Designing a minibinder for aspartate 1-decarboxylase

The binder covers a patch of strands and adjoining loops on bacterial aspartate 1-decarboxylase, where hydrophobic side chains lie among histidines and charged residues. It has 64 residues and meets this surface with two helices. Nothing here has been tested at the bench: structures and effects on binding are all model predictions.

Target sequence: MMRSMLRAKIHGARVTGADLHYEGSITIDENLMEAADLLVNEKVHVLNLANGARAETYVIRGERGRGEIIMNGAIARLAREGDTVIILSYAVMNEKEAAALKPKIVRVDENNRLIYQE

Starting binder: RSIAELEAELREKYDQFDELADRLMELWEDENADDAEWQRVLAQIQRVLAEIDELKAEIARAAS

This is the structural model for those sequences.
């Protein structure tokens, strides 16, 4: 049986920009992508805790170390700079893979720099 | 309050945030989720996040 499992979560990142005139996506600092094991074009869910908005989009690479989290395209209307978001990735896997899964939980400081990975 | 006490409170607030975020994710995935419950949990999260920001600012001031 195939199961949809939470694979990764970036917990409490701050939105640093919103670009309405760009292709729909979310720009994520490469350091955070690596910590959460996120790939370019990977589908993610974004929950904006400032307003409760929910969106699905795909990841594009942000410049390493800038701490950028940018909401691009239509989803830019759902966010303002400074909003706190949760970014989630789910993966479909078999029961054996699901039983062995350790989700990547990434926490960041107010500048979107890594503070703990467990 | 000492820096150690502030840091302990900050850890408690992060634990509260984690619990509320888990609750919100349960509601996110529930087809029959009550919108009023969603709004209540979201408001609690927003309050805890504000308290976390305040505690971080207080710790920064005490350390300077």
């Amino acid at each position: 049986m195939m199961r949809s499992m939470l694979r990764a979560k970036i917990h409490g990142a701050r939105v640093t920009g919103a670009d309405l005139h760009y292709e729909g996506s979310i720009t994520i600092d490469e350091n955070l992508m690596e910590a959460a094991d996120l790939l370019v074009n990977e589908k993610v869910h974004v929950l904006n805790l400032a307003n409760g908005a929910r969106a699905e989009t795909y990841v594009i690479r942000g410049e390493r170390g800038r701490g950028e989290i940018i909401m691009n395209g239509a989803i830019a209307r759902l966010a303002r700079e400074g909003d706190t978001v949760i970014i989630l990735s789910y993966a479909v896997m078999n029961e054996k893979e699901a039983a062995a899964l350790k989700p990547k939980i990434v926490r960041v400081d107010e500048n979107n720099r890594l503070i703990y990975q467990e | 309050r000492s820096i150690a006490e502030l840091e302990a409170e900050l850890r408690e607030k992060y634990d509260q945030f984690d619990e509320l975020a888990d609750r919100l994710m349960e509601l996110w995935e529930d087809e029959n989720a009550d919108d009023a419950e969603w709004q209540r949990v979201l408001a609690q999260i927003q309050r805890v996040l504000a308290e976390i920001d305040e505690l971080k600012a207080e710790i920064a001031r005490a350390a300077s």

Each trial alters the best design so far and is compared with it. Substituted residues always belong to the binder.

1. What's the binding verdict on tyrosine in place of Asp18 with glutamate in place of Asp35? Favorable: stronger binding is predicted, and both are kept. In helix 1, Asp18 makes a hydrogen bond to the target's His11 and a salt bridge with its Arg107; tyrosine rests against both instead. Position 35, in helix 2, has no lasting target contact either way, while the binder's Lys56 gains a salt bridge with the target's Glu110. Neither substitution can be credited alone.

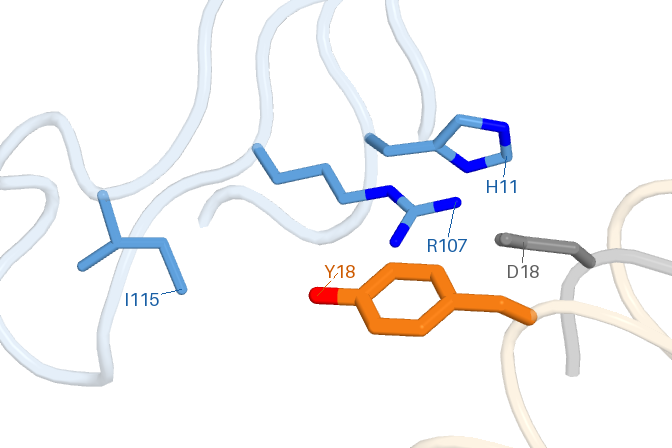
Tyrosine in place of Asp18 near the target's His11 and Arg107, with the old side chain gray, the new one orange and target residues blue. Here and below, any dashes link polar atoms that lie close in one sampled model; the text counts only contacts that most of the models share.

2. Is glutamate in place of Ile45 expected to enhance affinity, reduce it or be neutral? To reduce it greatly. Ile45, in helix 2, lies against the target's Leu49, and with glutamate the model finds no reliable binding arrangement. A charge probably makes a poor neighbor for that leucine.

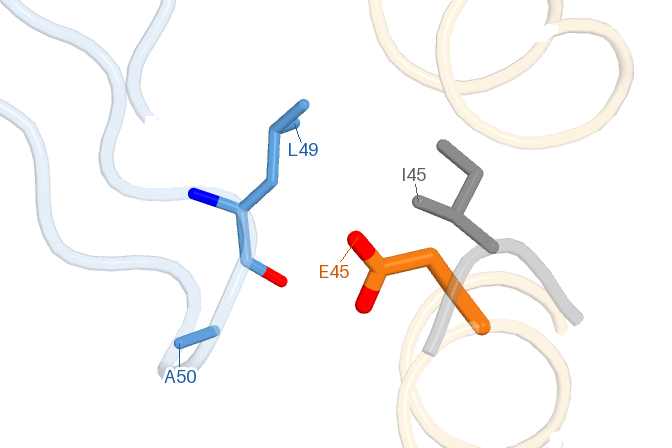
Glutamate in place of Ile45, with the target's Leu49 and Ala50.

3. What verdict does aspartate in place of Leu24 earn? Very unfavorable; predicted binding falls steeply. Leu24, in helix 1, touches the target's Leu47, and the variant cannot be placed with confidence. Aspartate likely removes hydrophobic cover and is costly to bury.

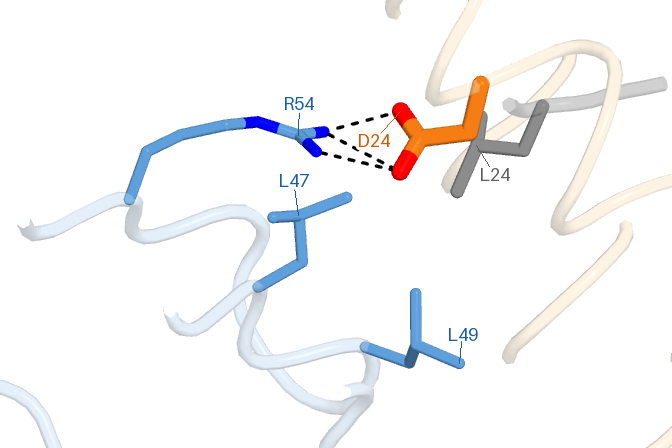
Aspartate in place of Leu24, with the target's Leu47, Leu49 and Arg54.

4. Is binding gained or reduced with glutamate in place of Asp22? Neither; predicted binding is about the same, and Asp22 stays. Both acids reach from helix 1 to form a salt bridge with the target's Lys9, which seems to tolerate either length.

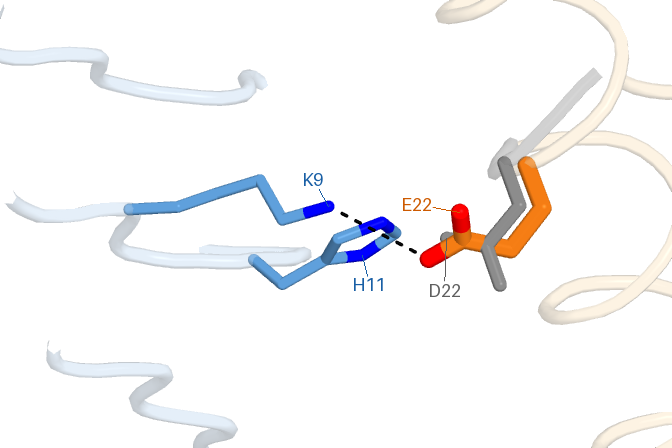
Glutamate in place of Asp22, with the target's Lys9 and His11.

5. Is the effect positive, negative or null with leucine in place of Tyr18, phenylalanine in place of Met25 and aspartate in place of Glu29? Strongly negative for computed affinity. Along helix 1, the original residues meet the target's His11 and Arg107, its Ile86 and Leu88, and its Tyr90, respectively. The variant yields no trustworthy complex, and the blame cannot be apportioned.

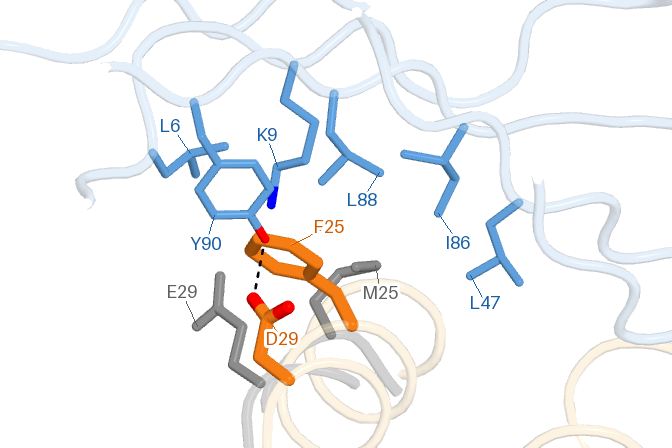
Phenylalanine in place of Met25 and aspartate in place of Glu29, with the target's Ile86, Leu88 and Tyr90.

6. Does lysine in place of Leu42 make the binder stickier? No, it is predicted to be far less sticky. Leu42, in helix 2, nestles against the target's Leu49 and Gly52; with lysine, the binder's placement becomes uncertain. This spot appears to suit a compact, uncharged side chain.

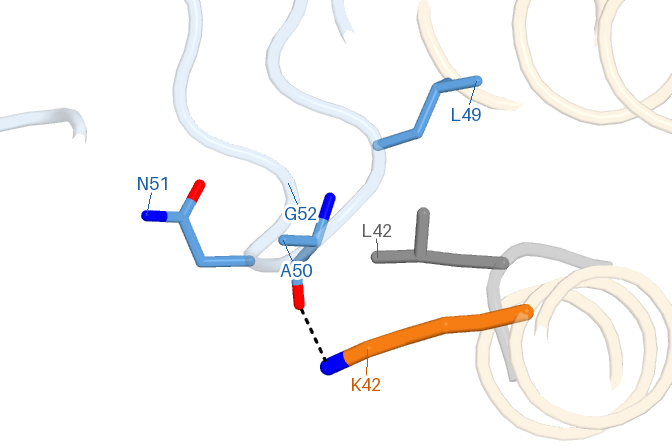
Lysine in place of Leu42, with the target's Leu49 through Gly52.

7. What's the binding verdict on isoleucine in place of Met25? Favorable: modelled binding strengthens, and isoleucine is carried forward. Both side chains contact the target's Ile86 and Leu88 from helix 1, but the stiffer, branched isoleucine may fit better. The binder's Glu29 now leans on the target's Tyr90 and its Glu35 forms a salt bridge with the target's Arg54, though its Trp28 loses touch with the target's Leu88.

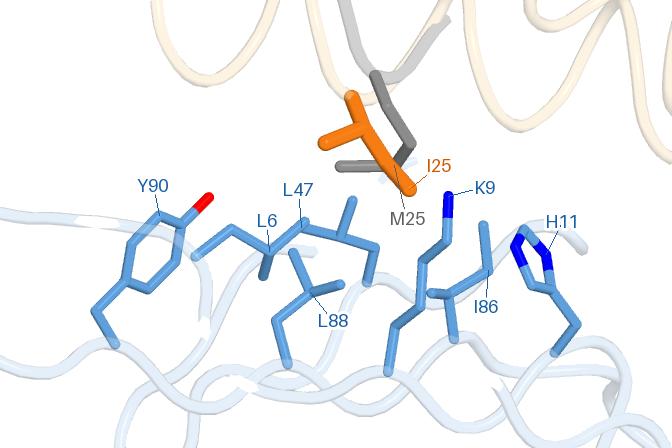
Isoleucine in place of Met25, with the target's Ile86, Leu88 and Tyr90.

8. How would you classify methionine in place of Gln46? Affinity-reducing, by prediction. From helix 2, glutamine hydrogen-bonds to the target's backbone at Leu49 and Ala50. Methionine only lies against that loop's Ala50 and Asn51, presumably leaving the backbone without its polar partner.

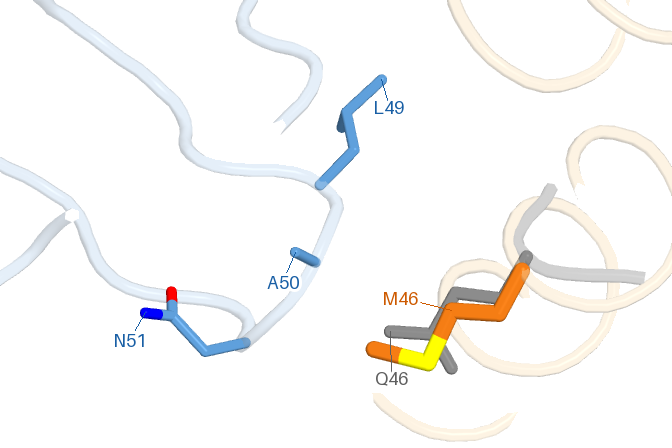
Methionine in place of Gln46, with the target's Leu49, Ala50 and Asn51.

9. What verdict does tyrosine in place of Trp28 earn? Very favorable; predicted binding rises sharply, and tyrosine stays. This helix 1 position keeps its contacts with the target's His45, Leu47 and Arg54, adding a hydrogen bond to His45 and contact with Leu88. The smaller ring and its hydroxyl seem a better match for this partly polar site, even though the binder's Ile25 slips off the target's Ile86.

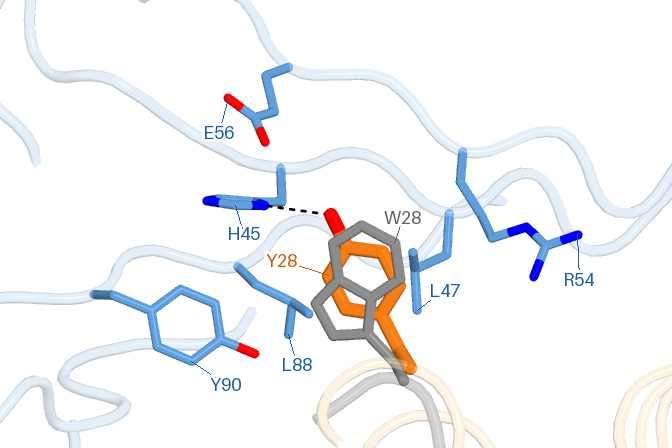
Tyrosine in place of Trp28, with the target's His45, Leu47, Arg54 and Leu88.

10. Is binding gained or reduced with leucine in place of Phe17, aspartate in place of Ile25 and arginine in place of Lys56? Greatly reduced, the model predicts. In helix 1, Leu17 keeps the target's Leu49 but loses Gly12, and Asp25 pairs with the target's Arg54 while remaining against Leu88. In helix 2, Arg56 lacks lysine's salt bridge with the target's Glu110 and nears the like-charged Arg14. The binder's Tyr28 also loses the target's His45 and Leu88. Charge beside Leu88 is a plausible culprit, but is not isolated here.

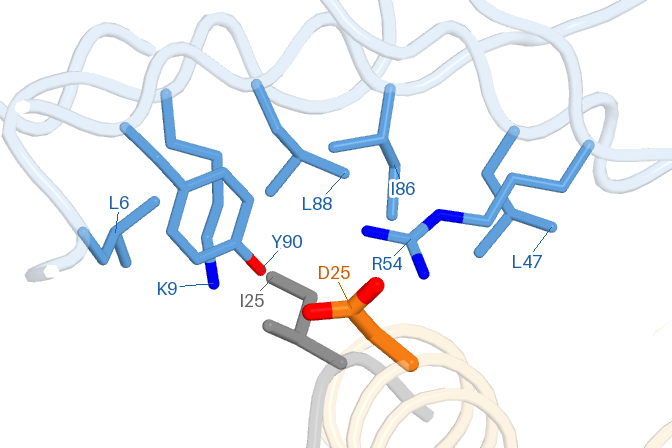
Aspartate in place of Ile25, with the target's Arg54, Ile86 and Leu88.

11. Is the effect positive, negative or null with methionine in place of Tyr14, phenylalanine in place of Trp38 and arginine in place of Lys56? Positive for predicted affinity, and all three are kept. In helix 1, Met14 grazes the target's Val108, whereas tyrosine has no lasting contact. In helix 2, Phe38 retains the target's Arg54 but gives up Leu47, and Arg56 preserves the salt bridge with the target's Glu110 despite nearing Arg14. The binder's Phe17 also reaches the target's His11. These mixed changes do not clearly explain the gain.

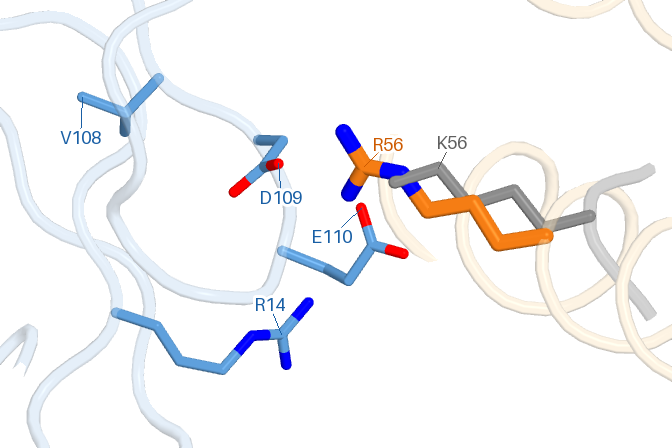
Arginine in place of Lys56, with the target's Arg14 and Glu110.

12. Does asparagine in place of Ile25 make the binder stickier? No, much less sticky in the model. This helix 1 position trades hydrophobic contact with the target's Ile86 and Leu88 for a hydrogen bond to Tyr90, and the binder's Tyr28 loses the target's His45. The new bond apparently cannot make up for those losses.

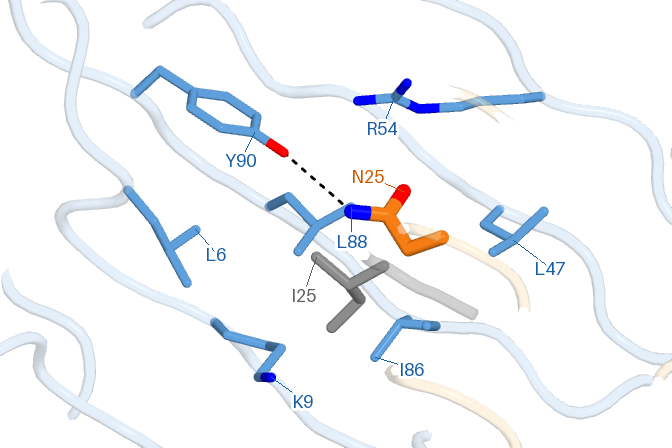
Asparagine in place of Ile25, with the target's Ile86, Leu88 and Tyr90.

13. What's the binding verdict on aspartate in place of Ile45? Unfavorable: weaker binding is predicted. Aspartate only brushes the target's Leu49 from helix 2, and the binder's Phe17 loses the target's His11. As with glutamate, an acid seems a poor replacement for isoleucine's hydrophobic surface.

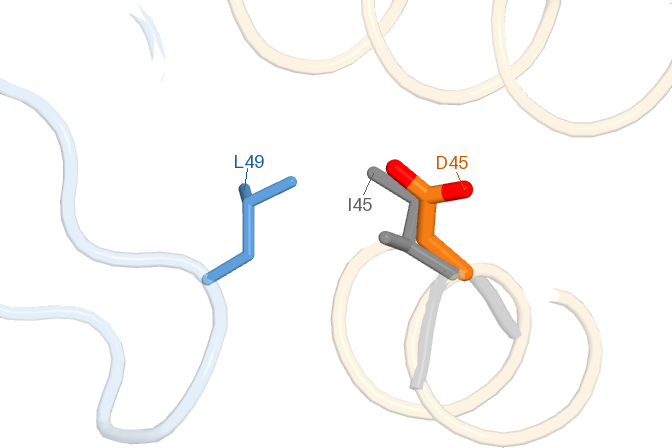
Aspartate in place of Ile45, with the target's Leu49.

14. How would you classify tryptophan in place of Ala21? Strongly affinity-reducing, by prediction. Alanine, in helix 1, makes only light contact with the target's His11 and Ile86, and tryptophan leaves no dependable complex. There is probably too little room for its rings.

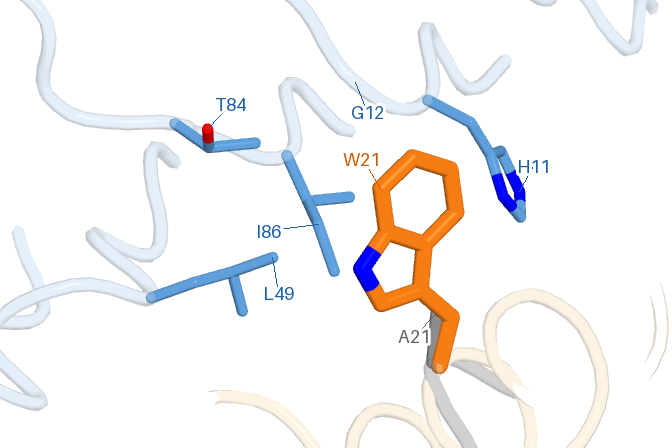
Tryptophan in place of Ala21, with the target's His11, Leu49 and Ile86.

15. What verdict does phenylalanine in place of Leu42 earn? Very unfavorable; computed binding drops far. From helix 2, the ring touches the target's Ala50 and Asn51 as well as Leu49 and Gly52. The broader contact does not explain the loss, but suggests that shape matters here as well as hydrophobicity.

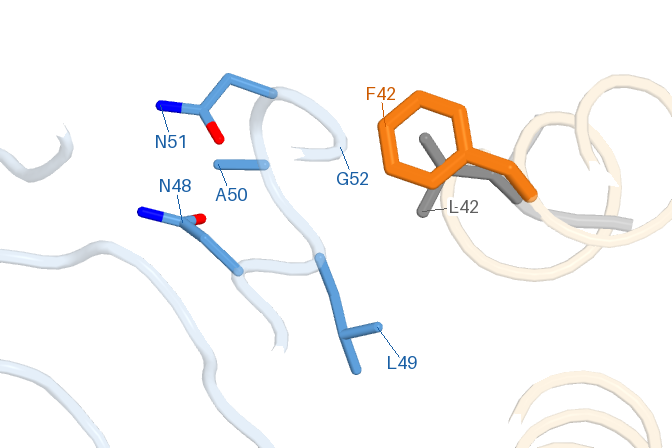
Phenylalanine in place of Leu42, with the target's Asn48 through Gly52.

16. Is binding gained or reduced with threonine in place of Tyr28 and histidine in place of Leu42? Greatly reduced, in the prediction. In helix 1, Thr28 keeps the target's Leu47 and hydrogen-bonds to Arg54, but loses His45 and Leu88. In helix 2, His42 hydrogen-bonds to the backbone of the target's Leu49 and touches Asn51, losing Gly52. Either substitution could be responsible, since both give up leucine or ring contacts for new polar ones.

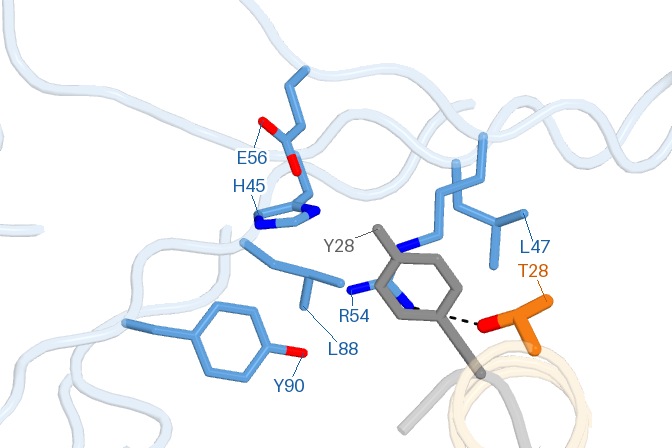
Threonine in place of Tyr28, with the target's His45, Leu47, Arg54 and Leu88.

The best design overall comes from trial 11 and carries Met14, Tyr18, Ile25, Tyr28, Glu35, Phe38 and Arg56. It is predicted to bind far better than the start, with a confidently modelled interface.

Final binder: RSIAELEAELREKMDQFYELADRLIELYEDENADEAEFQRVLAQIQRVLAEIDELRAEIARAAS

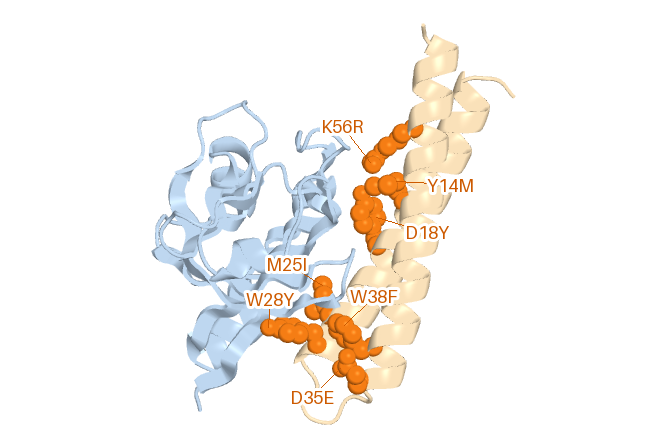
The final complex, with the target pale blue, the binder pale orange and side chains that differ from the start as orange spheres.

What does this target want from a binder? The predictions favor hydrophobic cover: Phe17, Leu42 and Ile45 around the target's Leu49, Ile25 over its Ile86 and Leu88, and Leu24 near its Leu47. They favor tyrosine at binder position 28, bonded to the target's His45, a small residue at 21, and glutamine at 46 for the target's loop backbone.

Around this core, the favored design sets Tyr18 and Phe38 against the target's Arg107 and Arg54, though neither is tested alone. Its Asp22, Glu35, Asp53 and Arg56 pair with the target's Lys9, Arg54, Arg14 and Glu110, respectively, and its Glu29 hydrogen-bonds to the target's Tyr90.

The predictions disfavor charged or polar replacements at binder positions 24, 25, 42 and 45, bulky rings at 21 and 42, and giving up the hydrogen bonds at 46.